# A minibinder at the surface of a Cohaesibacter peptidase M15A domain

The starting design is a helical minibinder of 74 residues, which lies across helices and adjoining loops of its target, a Peptidase M15A C-terminal domain-containing protein from Cohaesibacter.

Target sequence, possibly a single domain of the protein: MQGMSFEQFYAGFGFKYFTAAEILTKGTSHVDPDDPGFGLNTDPPPELWWNIIATVRALEWLRADIDEPISLLSGYRSPAYNKAIGGAAVSQHMNFTALDFYAKSKSPGFCFNRLKYFRSQGGFTGGLGLYSWGVHVDTRGVNKDW

Starting binder sequence: SFEEFAKELNEAFRNGDVEKAKELIKKAQELAEKDPDFFREAFKYPELFERYDFLPYLFAFLGFDAEYDEFRRQ

Binder residues Leu9, Phe13, Phe54, Tyr57 and Leu58 gather around target Trp50, while binder Phe61 rests against a neighbouring hydrophobic patch. Helix 2 of the binder meets the target's N-terminal region through Val18, Lys22 and Ile25, and Asp65 in helix 6 hydrogen-bonds to target Thr125.

All structures and changes in binding described here are computed, not measured. Each mutant is compared with the parent sequence, meaning the best design up to that point.

## The hydrophobic centre

Under Phe61Glu, predicted affinity for the target drops sharply. In helix 5 of the parent, the ring lies against target Phe13, Phe15, Ile53 and Arg57, and the backbone hydrogen-bonds to Arg57. The mutant cannot be placed reliably on the target, so its contacts are unknown. Burying a carboxylate in this nonpolar patch probably costs more than the nearby arginine could repay.

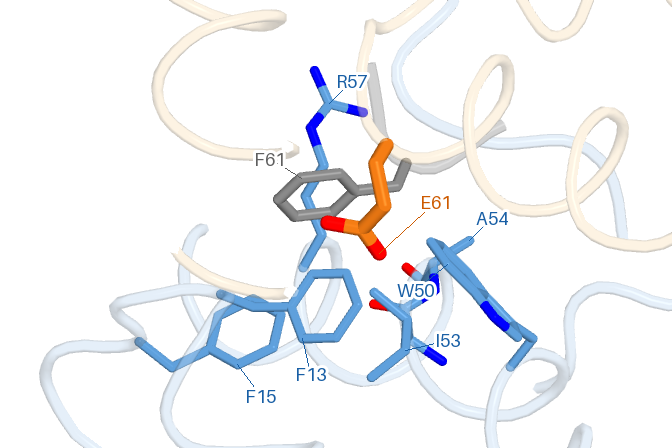
Phe61Glu laid onto the parent's pose, with the old side chain in gray, the new in orange, and target residues including Phe13, Phe15, Ile53 and Arg57 in blue. Dashes in these pictures mark polar contacts in a single prediction; the description keeps to bonds found in a majority of the models.

Given Ile25Tyr, the mutant is expected to fall far short of the parent sequence in binding the target. The isoleucine in helix 2 fits against target Gly12 and Phe13, whereas the tyrosine yields no dependable binding arrangement. A large, rigid ring may not fit where these helices meet.

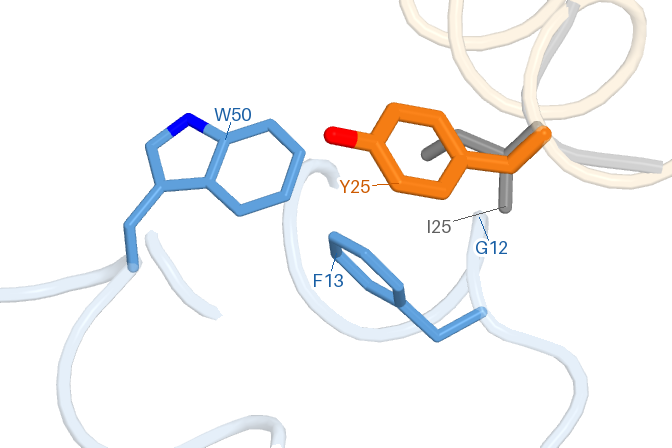
Ile25Tyr laid onto the parent's pose, beside target Gly12, Phe13 and Trp50.

Compared with the parent sequence, Leu9Met is predicted to bind more strongly. Both side chains reach from helix 1 to target Trp50, so the contacts alone do not explain the gain. Flexible, unbranched methionine may follow the indole surface more closely. The substitution is carried forward.

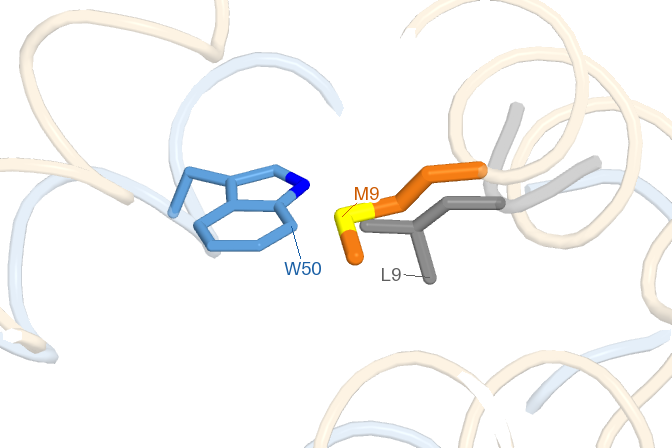
Leu9Met beside target Trp50.

Under Phe61Tyr, modelled affinity goes down. Tyrosine preserves the packing against target Phe13, Phe15 and Ile53 and the backbone bond to Arg57, and it adds a hydrogen bond to the backbone of target Phe13. That bond may not offset the cost of stripping water from a hydroxyl in a hydrophobic site. The binder keeps Phe61.

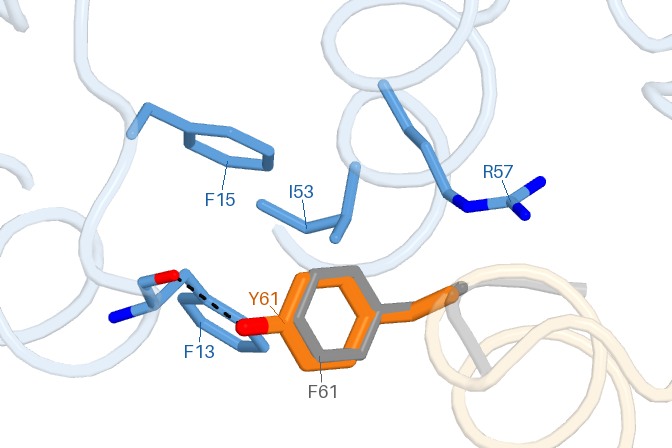
Phe61Tyr among target Phe13, Phe15, Ile53 and Arg57.

## The contacts of helices 5 and 6

Given Asp65Asn, the mutant is expected to surpass the parent sequence in binding by a wide margin. The aspartate touches target Phe124 and hydrogen-bonds to the side chain and backbone of Thr125. Asparagine keeps the Phe124 contact and the bond to the threonine side chain, but its backbone partner becomes target Gly122, and it also lies against Gly123. Unlike a carboxylate, an amide can donate a hydrogen bond to a backbone carbonyl, which plausibly suits this loop better. Elsewhere, binder Asp69 now engages target Thr125, and the backbone of binder Arg14 bonds to that of target Met1. Asn65 joins Met9 in the parent sequence.

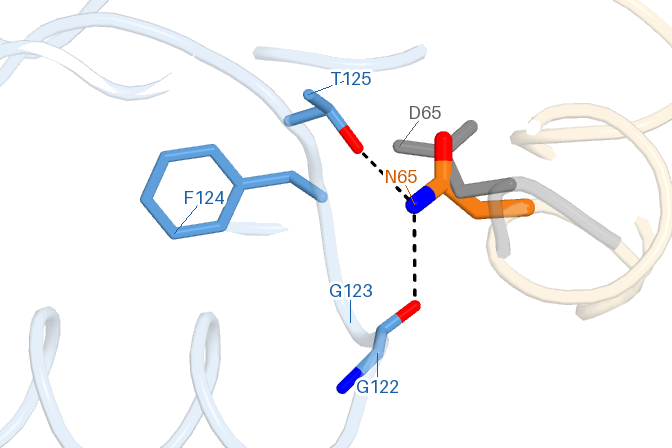
Asp65Asn beside target Gly122, Gly123, Phe124 and Thr125.

Against this new parent, Arg72Gln is predicted to be the weaker binder. The arginine extends from helix 6 to hydrogen-bond with the backbone of target Gly141, while glutamine makes no lasting contact with the target. The shorter side chain probably cannot span the gap, and Arg72 stays.

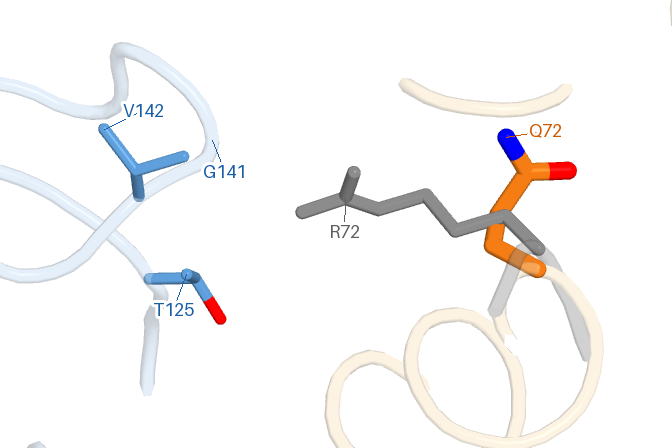
Arg72Gln with target Thr125, Gly141 and Val142.

Under Tyr57Asn, computed affinity goes up. The tyrosine in helix 5 touches target Trp50 and Asn51 and hydrogen-bonds to the latter. Asparagine still touches both, but bonds instead to the target backbone at Trp50 and Ala54. Binder Ala60 now meets target Ala54, and binder Ala66 gains packing and a backbone bond with target Gly122, although binder Ile25 loses touch with target Gly12. The smaller residue may allow helices 5 and 6 to settle closer to the target. Asn57 is carried forward.

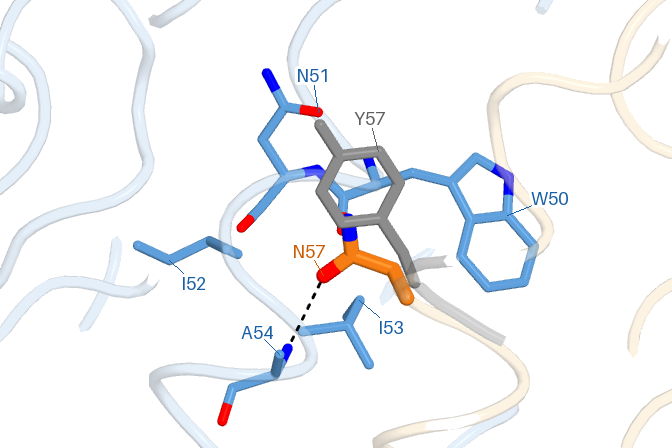
Tyr57Asn beside the target segment from Trp50 to Ala54.

## The N-terminal edge and the Thr125 loop

Given Arg14Leu, the mutant is expected to bind about as well as the parent sequence. This helix 1 position bonds to target Met1 and Gln2 from backbone to backbone, which leucine does too. The backbone bond between binder Ala66 and target Gly122 disappears at no evident cost. The substitution is not retained.

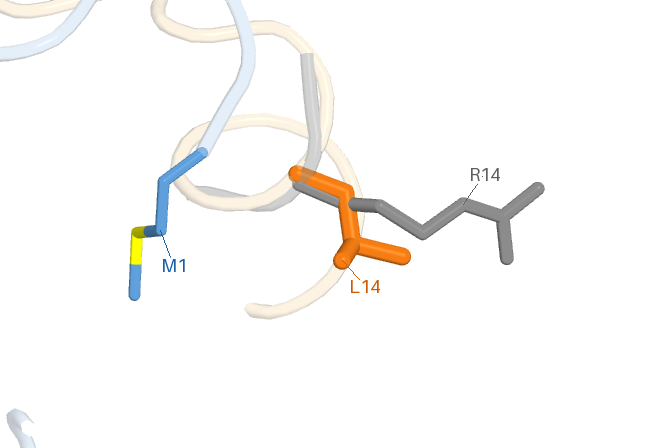
Arg14Leu beside target Met1.

Set against the parent sequence, Asp69Glu is equivalent in predicted binding. Either acid in helix 6 rests on target Thr125 and hydrogen-bonds to it, so the extra methylene seems to be accommodated without adding anything. The parent keeps Asp69.

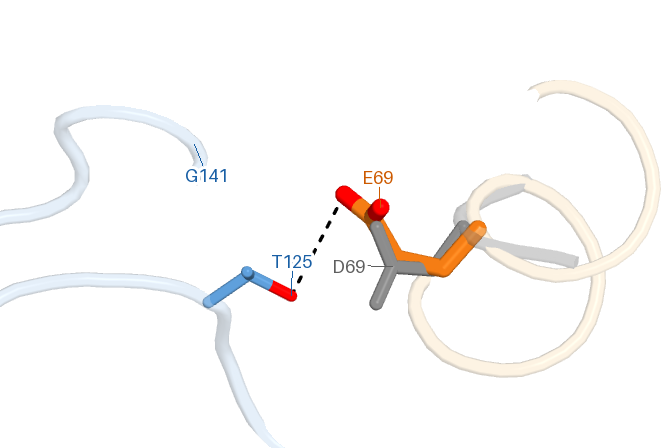
Asp69Glu with target Thr125 and Gly141.

Under Arg14Asn, predicted affinity holds steady. The backbone bonds to target Met1 and Gln2 give way to a glancing contact with Gln2. Together with the leucine mutant, this suggests that neither the arginine side chain nor these bonds at the end of the target chain contribute much. The parent is unchanged.

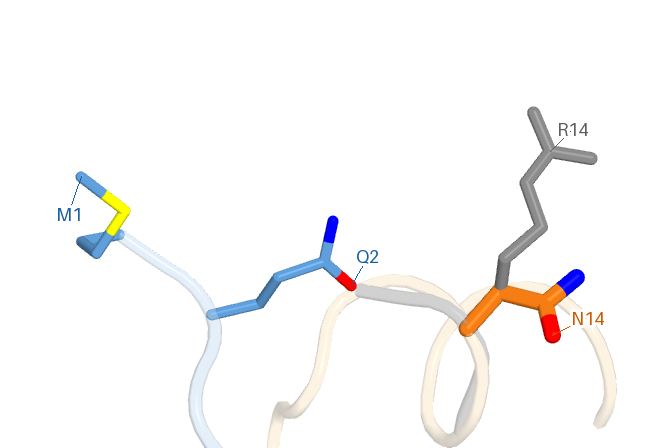
Arg14Asn beside target Met1 and Gln2.

Given Asp17Lys, binding is expected to match that of the parent sequence. This binder loop residue only grazes target Met4, whichever charge it carries. A backbone bond forms between binder Gly16 and target Gln2 without apparent benefit, and the lysine is not adopted.

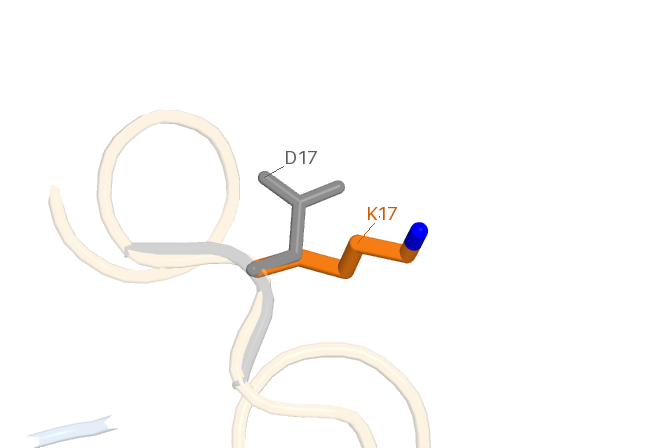
Asp17Lys, with no target residue near enough to be drawn.

Relative to the parent sequence, Ile25Met is modelled as binding equally well. Methionine takes over the isoleucine's contact with target Phe13. In view of the tyrosine result, the site appears to accept aliphatic side chains more readily than a bulky phenol. Ile25 remains.

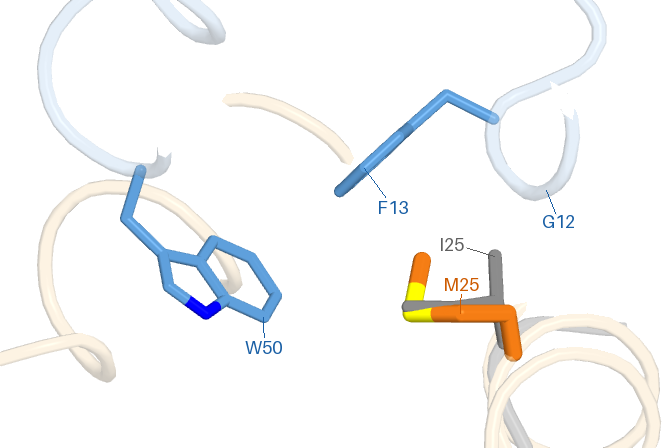
Ile25Met with target Gly12, Phe13 and Trp50.

Under Gln29Glu, computed affinity is essentially unchanged. The glutamine in helix 2 only brushes target Phe13, and glutamate has no persistent partner on the target. There was probably little interaction to lose, and the parent keeps Gln29.

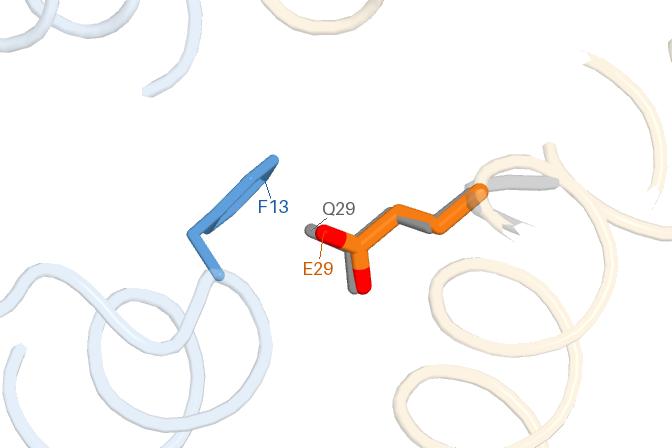
Gln29Glu near target Phe13.

Given Lys22Trp, the mutant is expected to equal the parent sequence in binding. The lysine in helix 2 lies against target Gly12. Tryptophan spreads over target Gln8, Ala11 and Gly12 and hydrogen-bonds to the Gln8 backbone. The contacts do not explain why this broader footprint brings no gain, and the substitution is set aside.

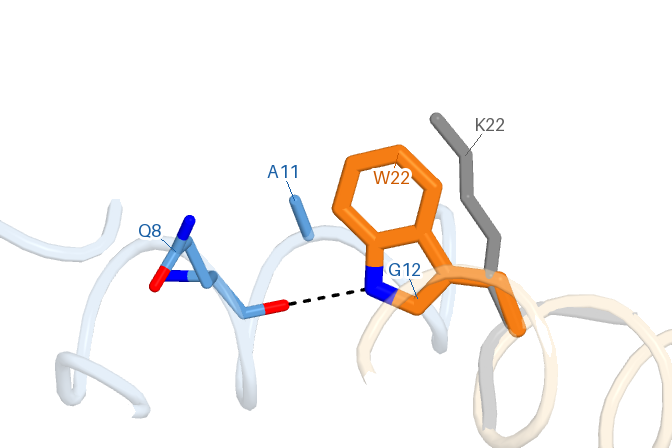
Lys22Trp beside target Gln8, Ala11 and Gly12.

Compared with the parent sequence, Asp17Glu has much the same predicted affinity. The longer acid still only skims target Met4. As with lysine here, the side chain probably faces mostly solvent, and Asp17 stays.

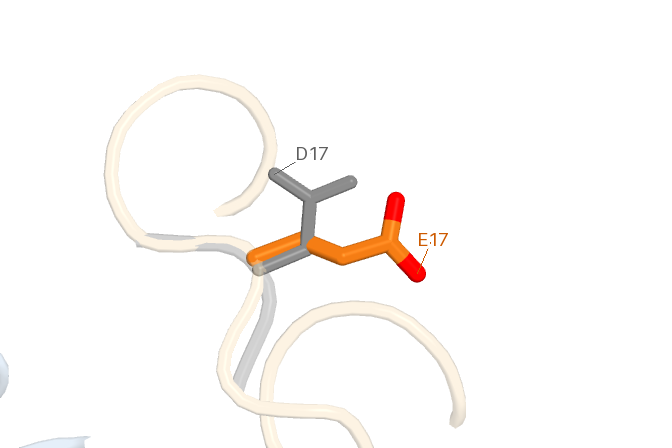
Asp17Glu, with no target residue close enough to appear.

Under Asp69Gln, modelled affinity stays level. Glutamine remains against target Thr125 but lacks the aspartate's hydrogen bond to it. Since glutamate is also tolerated, neither the charge, the exact length nor that bond appears essential. The glutamine is not carried forward.

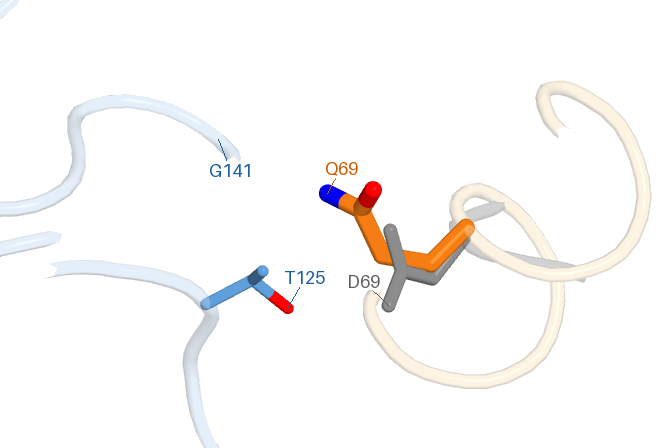
Asp69Gln with target Thr125 and Gly141.

## Around target Phe9 and Trp50

Given Ala21Leu, the mutant is expected to bind on a par with the parent sequence. The alanine in helix 2 scarcely reaches target Met4, whereas leucine sits against both Met4 and Phe9. Binder Ile25 regains target Gly12, and binder Phe13 exchanges its contact with target Met4 for one with target Trp49. The added bulk may simply redistribute the packing, and Ala21 is kept.

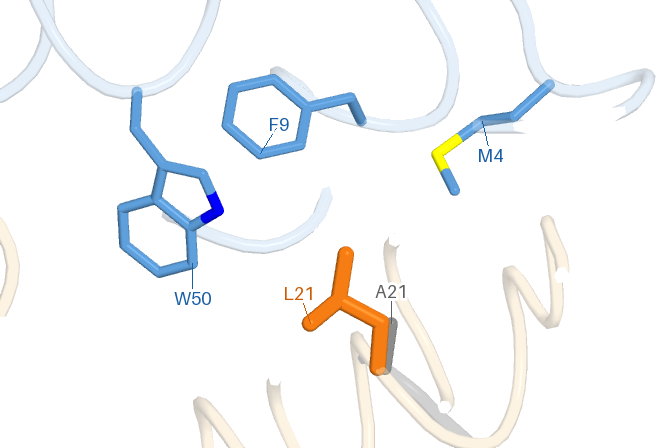
Ala21Leu with target Met4, Phe9 and Trp50.

Beside the parent sequence, Phe54Tyr is equivalent in computed binding. Either ring in helix 5 leans on target Trp50, and the hydroxyl finds no bonding partner on the target. It may remain better solvated here than at binder position 61. The parent retains Phe54.

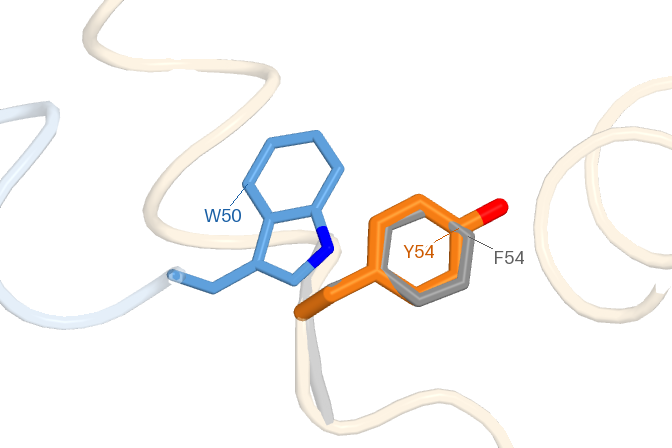
Phe54Tyr beside target Trp50.

Under Phe13Tyr in binder helix 1, predicted affinity holds steady. The ring keeps its contacts with target Met1, Met4, Phe9 and Trp50. A new hydrogen bond to Met1 joins the backbones and does not involve the hydroxyl, which seems merely tolerated. The substitution is not adopted.

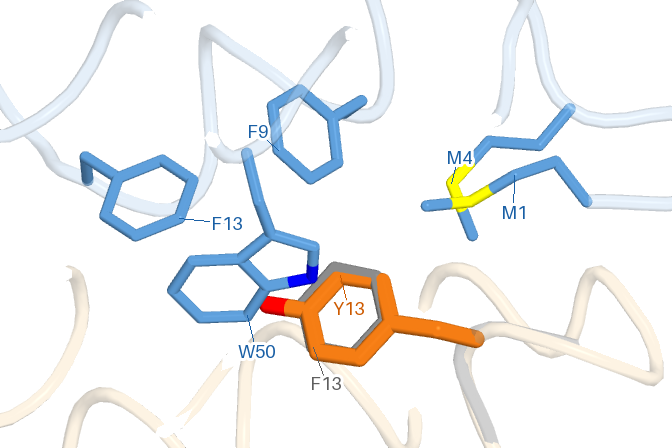
Binder Phe13Tyr among target Met1, Met4, Phe9, Phe13 and Trp50.

## The interface as a whole

The best design overall is Leu9Met + Tyr57Asn + Asp65Asn. Its interface is modelled with confidence, and it is predicted to bind far better than the starting design.

Final binder sequence: SFEEFAKEMNEAFRNGDVEKAKELIKKAQELAEKDPDFFREAFKYPELFERYDFLPNLFAFLGFNAEYDEFRRQ

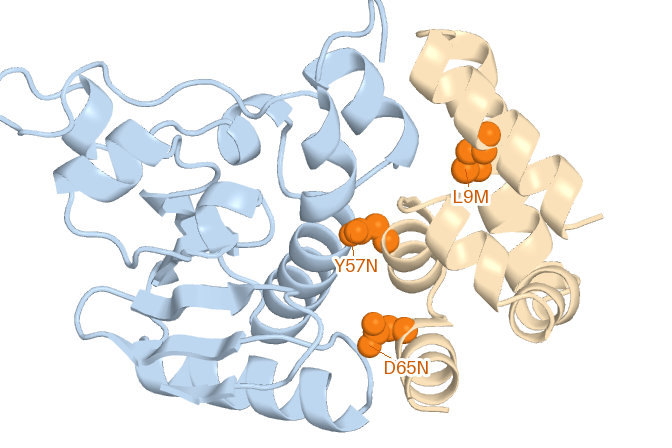
The final complex, with the target in pale blue, the binder in pale orange and the side chains that differ from the start as orange spheres.

The predictions favor a binder that surrounds target Trp50 with hydrophobic side chains at positions 9, 13, 54 and 58. Methionine is preferred to leucine at 9, while phenylalanine and tyrosine serve alike at 13 and 54. The patch formed by target Phe13, Phe15 and Ile53 is more selective. It favors phenylalanine at binder position 61, with isoleucine or methionine alongside at 25.

Around this centre, the predictions favor side chains that hydrogen-bond to the target's backbone: binder Asn57 to Trp50 and Ala54, binder Asn65 to Gly122, and the long binder Arg72 to Gly141. Binder positions 14, 17, 21, 22, 29 and 69 tolerate the substitutions tried, but gain no predicted affinity even where contacts are added. The choices to avoid in the binder are above all glutamate at 61, tyrosine at 25 and aspartate at 65, followed by tyrosine at 57 or 61 and glutamine at 72.